Q: A tyrosine on one strand of the target sits in the middle of this binding site. What is the target, and what binds it?

A: The target is a polymer-forming cytoskeletal protein from Spirochaetota, possibly a single domain of it, and the binder is an antibody Fv. Every structure and binding effect here is a model prediction, not an experimental result.

Q: These are the sequences.

Target: MQYIDNYNLYKHPLLLAEIRLILYHIGKMAEEVKLSVVDEEEVDTVIGSEIEFEGDIESSKSLMIKGKVSGNIDCSAELYITEQAEVRSTIHAATVVIRGKVYGDISADSLIAVLDWGHVEGRLVAPDIYLSPNCVFKGTTVIKS

Starting Fv: VH: QVQLVQSGAEVKKPGSSVKVSCKASGGSDLLYVISWVRQAPGQGLEWMGWILRIDLRTNYAQKFQGRVIITADESSNTAYMELNSLKSEDTAVYYCAKGKVSGLRIRGRLSGFPLEIWGQGTMVTVSS VL: DIVLTQTPLSLPVSLGDQASISCRSSQSLLDSNGNNYLHWYLQKPGQSPKLLIYKGSNRFSGVPDRFSGSGSGTDFTLKISRVEAEDLGVYFCSQTIDASSITFGAGTKLELK

Predicted structure:
Amino acid sequence: MQYIDNYNLYKHPLLLAEIRLILYHIGKMAEEVKLSVVDEEEVDTVIGSEIEFEGDIESSKSLMIKGKVSGNIDCSAELYITEQAEVRSTIHAATVVIRGKVYGDISADSLIAVLDWGHVEGRLVAPDIYLSPNCVFKGTTVIKS
Amino acid sequence: QVQLVQSGAEVKKPGSSVKVSCKASGGSDLLYVISWVRQAPGQGLEWMGWILRIDLRTNYAQKFQGRVIITADESSNTAYMELNSLKSEDTAVYYCAKGKVSGLRIRGRLSGFPLEIWGQGTMVTVSS
Amino acid sequence: DIVLTQTPLSLPVSLGDQASISCRSSQSLLDSNGNNYLHWYLQKPGQSPKLLIYKGSNRFSGVPDRFSGSGSGTDFTLKISRVEAEDLGVYFCSQTIDASSITFGAGTKLELK
Repeated sequence: MQYIDNYNLYKHPLLLAEIRLILYHIGKMAEEVKLSVVDEEEVDTVIGSEIEFEGDIESSKSLMIKGKVSGNIDCSAELYITEQAEVRSTIHAATVVIRGKVYGDISADSLIAVLDWGHVEGRLVAPDIYLSPNCVFKGTTVIKS
Repeated sequence: QVQLVQSGAEVKKPGSSVKVSCKASGGSDLLYVISWVRQAPGQGLEWMGWILRIDLRTNYAQKFQGRVIITADESSNTAYMELNSLKSEDTAVYYCAKGKVSGLRIRGRLSGFPLEIWGQGTMVTVSS
Repeated sequence: DIVLTQTPLSLPVSLGDQASISCRSSQSLLDSNGNNYLHWYLQKPGQSPKLLIYKGSNRFSGVPDRFSGSGSGTDFTLKISRVEAEDLGVYFCSQTIDASSITFGAGTKLELK
């Protein structure tokens, strides 16, 4: 498992070899949010809540975003966007599970799930789309077969 | 390829509780329920409740409301059914079963899922 | 609760016979998209139930084509064109149009004469 925060990003160049991060801007957020349905120790890479990242992310492995991200995300595995995250991106992934804020278009090979208190604005395209009772969704959905 | 393996048989006294486990192996789906269904000896099938894996929401049959607690542990991919205040009428085989949820689901509506994969069953005997 | 009434409760057959089992629902199981949320399960002696037919007429993976489901709304039928020994057991219908109150029929025992 890789955990990306400001400290690790500057100290571990090999961290970038497994995830292609094109760094435009890195900031720090001062808080940590705990408790998710998916344990972060079960994902391959975690982008920490203190990260403010602008750029493109490409991952062949599962990815959890706890911080602020803008740009493009291309994940060939599971993408988890936690309660404190704010993502302004065009997203492609195998599966996207959202508990935070997403502004942008999302396509998934298998599933897009917007869970309670998640806030998504954009176009959703996937074979299965789950919008929980207490999520906020503004946009369009397309079920692809 | 997906399998559900349940915990072993249990013998319980009236007034006690039982907790049956159901471990899922195989498969990669995140949008599914684990339902619990029981069958008293010589009787039909009776739905008890389900838990939705992705957000741990539960729904219980009205008959069991207040006596049944369904939970899940995502790290072990295991669901649990706990039935409290046991009576002799609770003697039954308890099954877990997986139902895939598909398509567009708005406001958490889950209607329409068949129970595709069933565990082997767990005999719970309640004797005084 | 939605009540499912199966008939007959016992169905004696000879191998090779055609068998027909009815499930009648107290409320329509047809949704606004045209799907019927009625499913058929077989429980062989000593085994857990297995899914045969979902959404009225769709055979589940691995189910032989001698099994067919038909009907809509409140009336549904499961047919077996040529009963084999491995088909013996109890058949249950079940509805999931109301996921907050899933129900089963009482079962139909398919048995040798």

How do they meet?

A: H: and L: mark the heavy and light chains, each numbered sequentially; unprefixed residues are the target's. The tyrosine is Tyr130. H:Leu31 from CDR-H1 and H:Leu52 and H:Ile54 from CDR-H2 pack against it, while H:Asp55 and H:Arg57 hydrogen-bond to it. CDR-H3 runs alongside, pairing backbone to backbone with Ile129 and Leu131, and its H:Lys100 forms a salt bridge with Asp128. This design is the current lead.

Q: Give me a call on H:Asp55→Val/H:Gly103→Lys: keep, cut, or indifferent?

A: Cut; predicted binding worsens sharply. In the lead, H:Asp55 hydrogen-bonds to Tyr130, and the backbone of H:Gly103 in CDR-H3 bonds to Asp128 and Ile129. Valine cannot make that side-chain bond, and lysine may crowd the strand. The mutant has no reliable pose, and either substitution could be responsible.

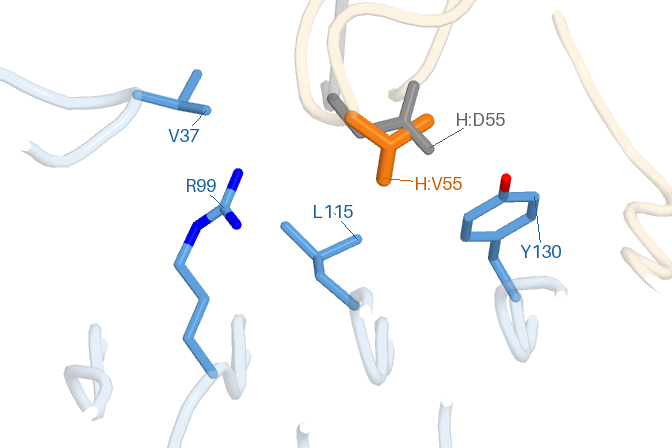
H:Asp55→Val laid onto the earlier pose near Arg99, Leu115 and Tyr130, with the old side chain gray, the new one orange and target residues blue. Here and below, any dashes link polar atoms that lie close in one sampled model; the text counts only contacts that most of the models share.

Q: Is H:Val101→Leu/H:Ser102→Asn a gain or a loss for binding?

A: Seemingly a large loss, as modelled. Both CDR-H3 residues only graze Asp128, and their replacements make no lasting contact. H:Arg57 gains a salt bridge to Asp116, but H:Gly103 loses its bond to Ile129, H:Leu104 leaves Thr141, and H:Ile54 leaves Leu115. The larger side chains may shift the loop out of position.

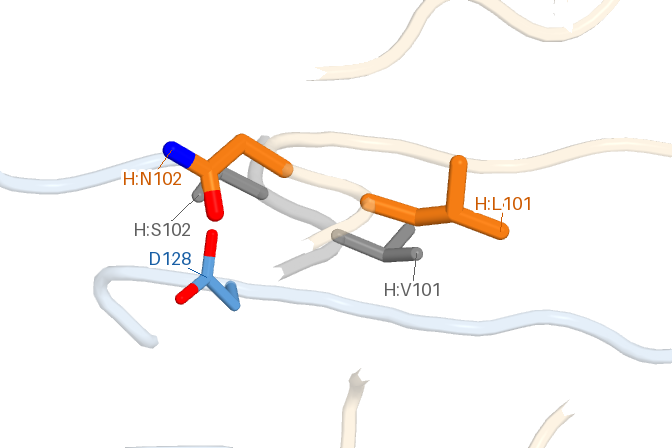
H:Val101→Leu and H:Ser102→Asn, shown with Asp128.

Q: Does H:Arg57→Leu/H:Arg105→Ser compromise binding relative to the current lead?

A: No, it's a predicted improvement, and becomes the current lead. H:Leu57 gives up the hydrogen bond to Tyr130 but still packs on Pro133. H:Ser105 keeps the backbone bonds to Ile129 and Leu131 and the contact with Tyr130, so those need no long side chain. H:Arg107 gains a bond to the Pro133 backbone, while H:Gly108 loses its bond to Leu131. The credit belongs to the pair.

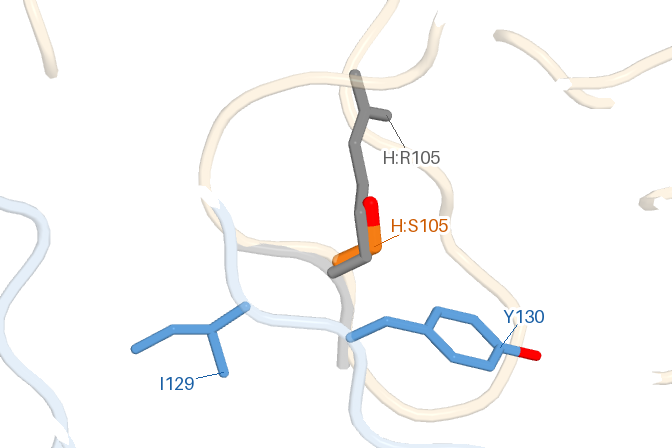
H:Arg105→Ser beside Ile129 and Tyr130.

Q: Should H:Leu52→Gly/H:Arg107→Leu be considered a gain-of-binding mutant?

A: No, it loses much of its predicted binding, and no dependable pose emerges. Glycine removes the H:Leu52 side chain that rests on Tyr130. H:Arg107 pairs with Leu131, packs on Pro133 and bonds to the backbones of Pro133 and Cys135; leucine has no polar tip for such bonding. Their separate effects are unknown.

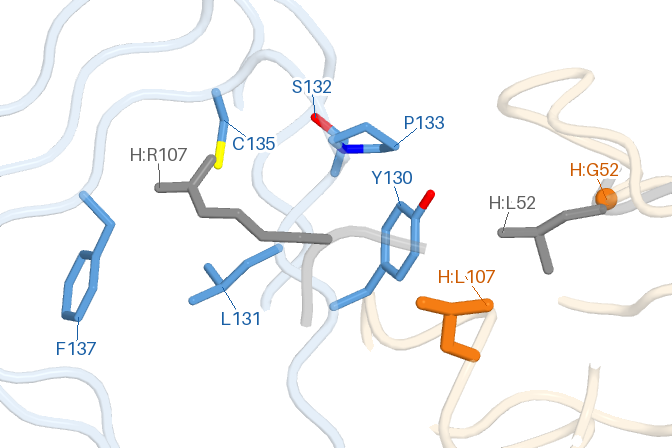
H:Leu52→Gly and H:Arg107→Leu laid onto the earlier pose near Tyr130, Leu131, Pro133 and Cys135.

Q: Does H:Leu104→Ile/H:Ser105→Val make the association less stable?

A: Yes, the modelled association becomes less stable. H:Leu104 spans Ile129, Thr141 and Ile143, whereas isoleucine reaches only Ile143. H:Val105 retains serine's contacts, but H:Leu110 comes off Tyr130. Both new residues branch close to the backbone, which usually suits a strand but may fit this surface poorly.

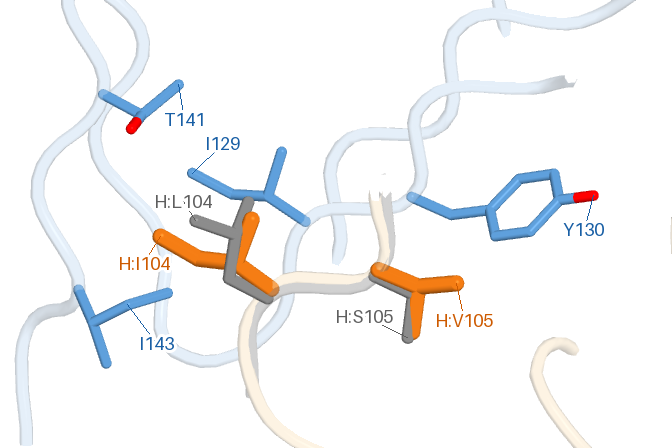
H:Leu104→Ile and H:Ser105→Val with Ile129, Tyr130, Thr141 and Ile143.

Q: Does H:Ile54→His/H:Leu110→Ile help or hurt?

A: It hurts badly in the prediction. H:Ile54 packs against Leu115 and Tyr130, and H:Leu110 in CDR-H3 also leans on that tyrosine. A polar ring and a differently branched side chain could each spoil this hydrophobic fit, but the mutant's placement is too uncertain to tell.

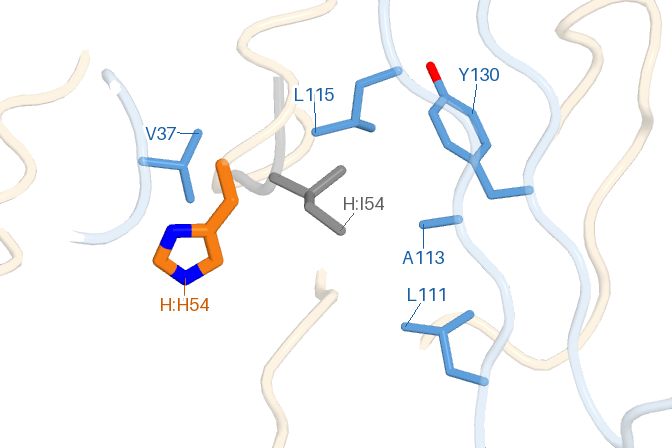
H:Ile54→His laid onto the earlier pose near Leu111, Ala113, Leu115 and Tyr130.

Q: Your call on H:Ser105→Pro: keep, cut, or indifferent?

A: Cut; computed binding falls steeply. Proline still touches Tyr130, but the backbone bonds to Ile129 and Leu131 disappear. So do those from H:Gly103 to Ile129 and from H:Arg107 to Leu131, along with H:Leu104's packing on Ile143. Proline lacks an amide hydrogen and restricts the backbone, which probably unzips the pairing on both sides.

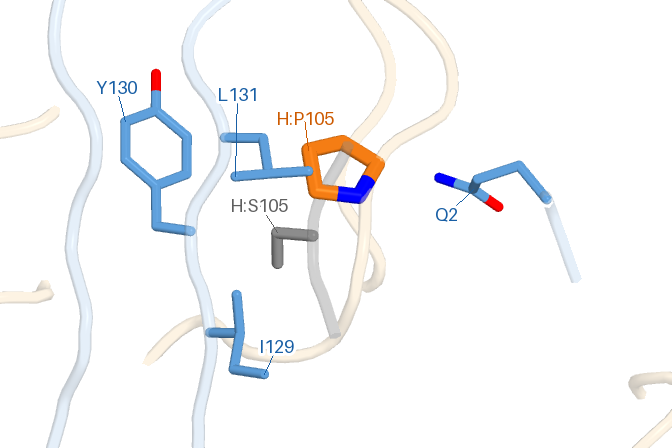
H:Ser105→Pro with Ile129, Tyr130 and Leu131.

Q: Is H:Asp55→Leu a gain or a loss, in your view?

A: Seemingly a heavy loss of predicted binding, with no convincing pose. Aspartate both packs against Tyr130 and hydrogen-bonds to it. Leucine has a similar shape but no hydrogen-bond acceptor in its side chain, so this lone substitution suggests that the tyrosine needs a polar partner here.

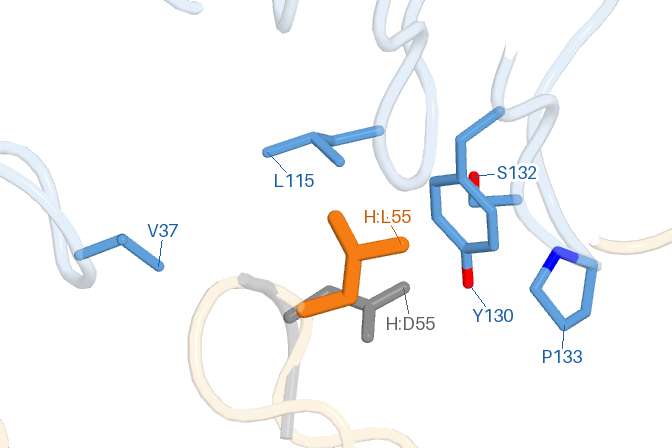
H:Asp55→Leu laid onto the earlier pose near Leu115, Tyr130 and Pro133.

Q: Does H:Leu57→Phe/H:Gly103→Met compromise binding?

A: Yes, severely, according to the model, which cannot place the mutant with confidence. Phenylalanine brings a rigid ring to where leucine meets Pro133. Methionine adds bulk where glycine's backbone bonds to Asp128 and Ile129. Crowding is plausible at either position.

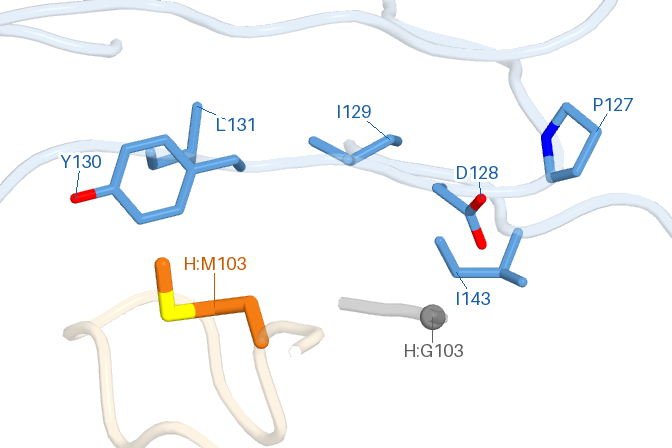
H:Gly103→Met laid onto the earlier pose near Pro127, Asp128, Ile129 and Ile143.

Q: Does H:Asp55→Leu/H:Gly103→Asn count as a gain-of-binding mutant?

A: No, it is predicted to lose binding by a wide margin and has no settled pose. The hydrogen bond to Tyr130 and glycine's bonds to Asp128 and Ile129 are all at stake. Since H:Asp55→Leu is very damaging alone, this says little about asparagine, except that it offers no rescue.

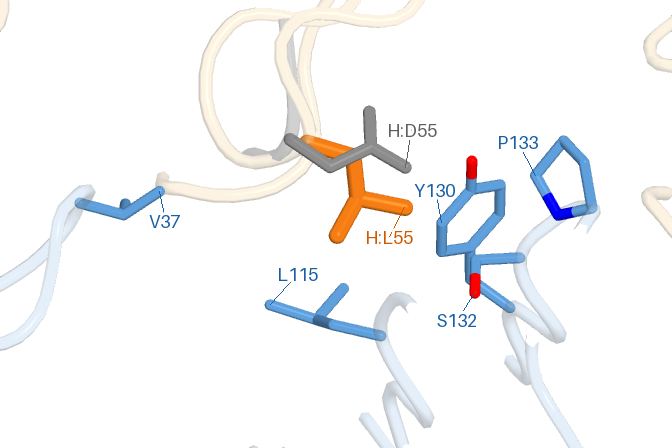
H:Asp55→Leu laid onto the earlier pose near Val37, Tyr130 and Ser132.

Q: Does H:Ile54→Thr/H:Leu104→Trp destabilize the association?

A: Yes, the predicted association becomes far less stable, leaving no trustworthy pose. Threonine offers less hydrophobic surface to Leu115 and Tyr130, while tryptophan may be too large for leucine's place on Ile129, Thr141 and Ile143. The two effects cannot be separated.

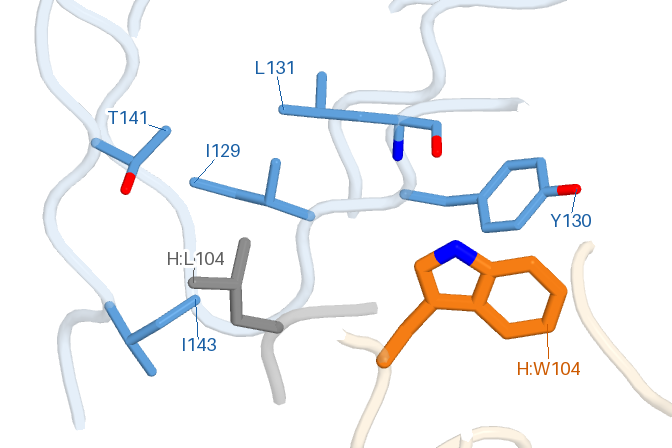
H:Leu104→Trp laid onto the earlier pose near Ile129, Thr141 and Ile143.

Q: Does H:Gly103→Val help or hurt?

A: It hurts greatly, as computed, and the pose becomes unreliable. This isolates the position whose backbone bonds to Asp128 and Ile129. The loop probably needs glycine's lack of a side chain, or its unusual backbone freedom, to approach so closely. That also fits the mutants carrying lysine, methionine or asparagine here.

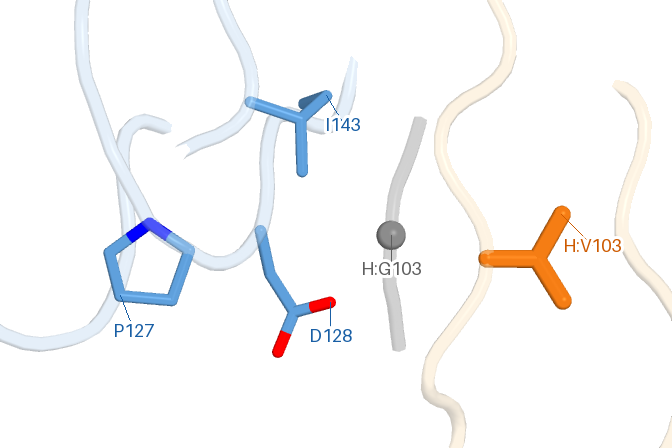
H:Gly103→Val with Pro127, Asp128 and Ile143.

Q: Keep, cut, or indifferent on H:Arg107→Gly?

A: Keep; predicted binding improves, making this the current lead. Glycine retains the backbone bond to Leu131 while giving up arginine's bonds to Pro133 and Cys135 and its packing on Pro133. Those contacts are evidently dispensable. Glycine may let the loop bend more comfortably, or avoid the cost of immobilizing a long, charged side chain.

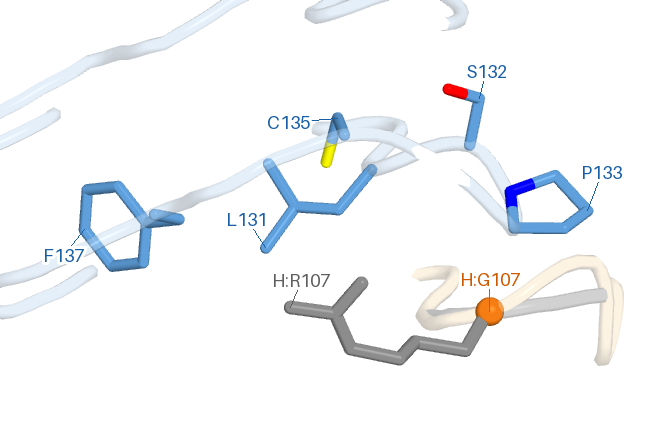
H:Arg107→Gly near Leu131, Pro133 and Cys135.

Q: Is H:Ser105→Met a gain or a loss?

A: Seemingly a loss, on the prediction. Methionine makes the same backbone bonds to Ile129 and Leu131 and still packs on Tyr130, so the contacts don't explain the decline. A small side chain may simply fit better beside the tyrosine.

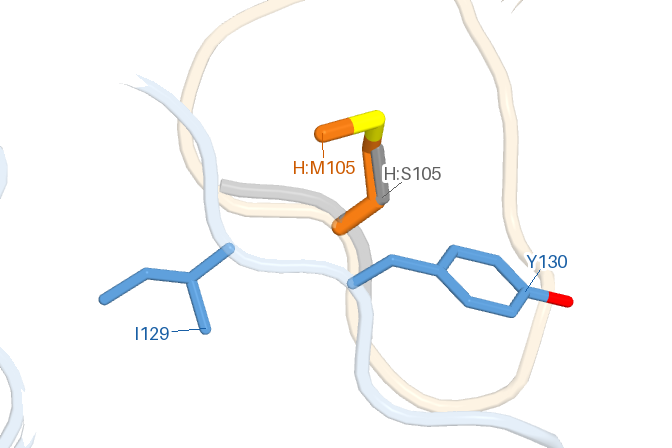
H:Ser105→Met beside Ile129 and Tyr130.

Q: Does H:Arg53→Ser/H:Ser102→Asn compromise binding against the current lead?

A: Yes, it compromises modelled binding. Neither residue at H:53 in CDR-H2 holds a contact with the target, and asparagine brushes Asp128 as serine does. The contacts give no reason. H:Ser102→Asn now appears in two weaker mutants, though never alone.

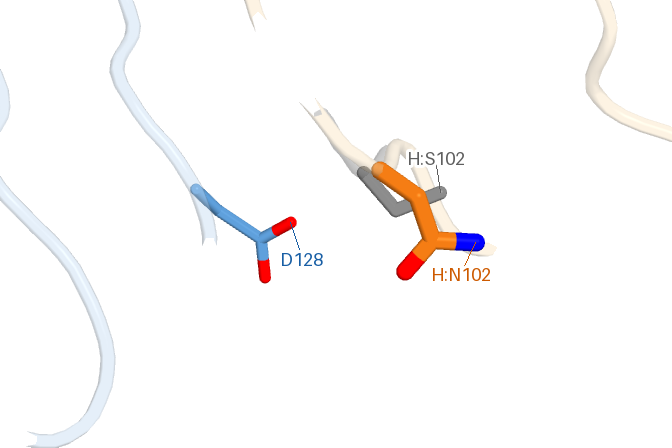
H:Ser102→Asn near Asp128.

Q: Should H:Leu56→Thr/H:Leu110→Ile be considered a gain of binding?

A: No, the model shows a large loss. H:56 in CDR-H2 has no persistent target contact before or after, while isoleucine at H:110 loses leucine's packing on Tyr130. That lost packing is a plausible cause, but threonine could also disturb CDR-H2.

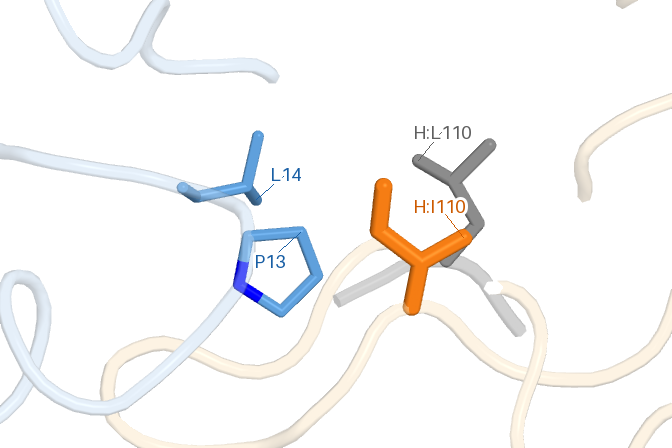
H:Leu110→Ile, with the old binder laid onto the new pose and Pro13 and Leu14 drawn.

Q: Does H:Arg53→Met/H:Ser111→Pro make the association less stable?

A: No, the predicted association becomes more stable, and this is the new lead. Neither position engages the target steadily, before or after, yet H:Gly108 regains its backbone bond to Leu131. The effect looks indirect: proline may stiffen CDR-H3 outside the paired stretch, or methionine may settle CDR-H2. Neither is tested alone.

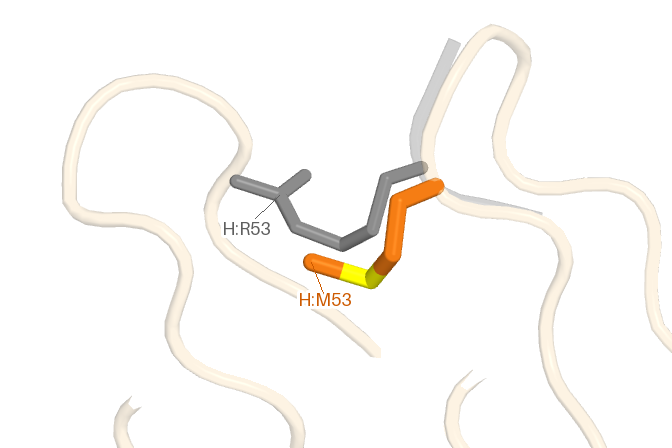
H:Arg53→Met, with no target residue close enough to be drawn.

Q: Which design is best overall?

A: That last lead, which carries H:Arg53→Met/H:Arg57→Leu/H:Arg105→Ser/H:Arg107→Gly/H:Ser111→Pro. It is predicted to bind far better than the starting Fv, with a confidently modelled interface.

Final Fv: VH: QVQLVQSGAEVKKPGSSVKVSCKASGGSDLLYVISWVRQAPGQGLEWMGWILMIDLLTNYAQKFQGRVIITADESSNTAYMELNSLKSEDTAVYYCAKGKVSGLSIGGRLPGFPLEIWGQGTMVTVSS VL: DIVLTQTPLSLPVSLGDQASISCRSSQSLLDSNGNNYLHWYLQKPGQSPKLLIYKGSNRFSGVPDRFSGSGSGTDFTLKISRVEAEDLGVYFCSQTIDASSITFGAGTKLELK

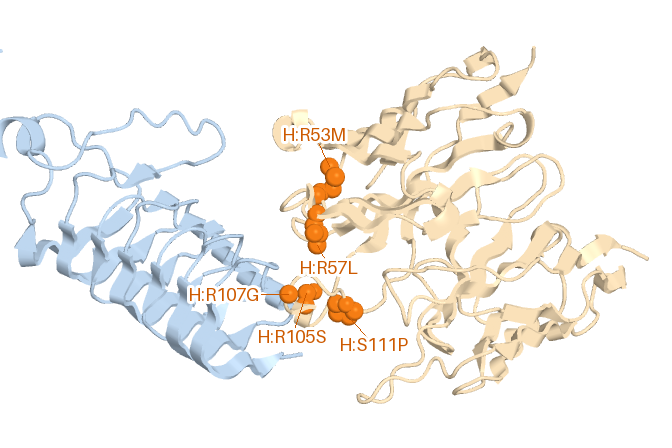
The whole final complex, with the target pale blue, the binder pale orange and side chains that differ from the start as orange spheres.

Q: What does this target want from a binder?

A: The predictions favor a CDR-H3 that pairs with the backbone of Ile129 and Leu131, using small residues: glycine at H:103, serine at H:105, and glycine at H:107 and H:108. H:Leu104 covers Ile129, Thr141 and Ile143, and H:Lys100 supplies the salt bridge to Asp128.

Around Tyr130, they favor aliphatic side chains, namely H:Leu31, H:Leu52, H:Ile54 and H:Leu110, with H:Asp55 as the polar partner and H:Leu57 on nearby Pro133. Support for the individual hydrophobic residues is less direct, since they change only in pairs or, like H:Leu31 and the salt-bridging lysine, not at all. Each improving mutant sheds arginine, although H:Arg53→Ser's weaker pairing shows that this is no guarantee.

The clearest things to avoid are a side chain at H:103, a hydrophobic replacement for H:Asp55, and proline or methionine at H:105. Proline is compatible with better predicted binding at H:111, outside the pairing, but the stretch that meets the target's strand needs its backbone free to hydrogen-bond.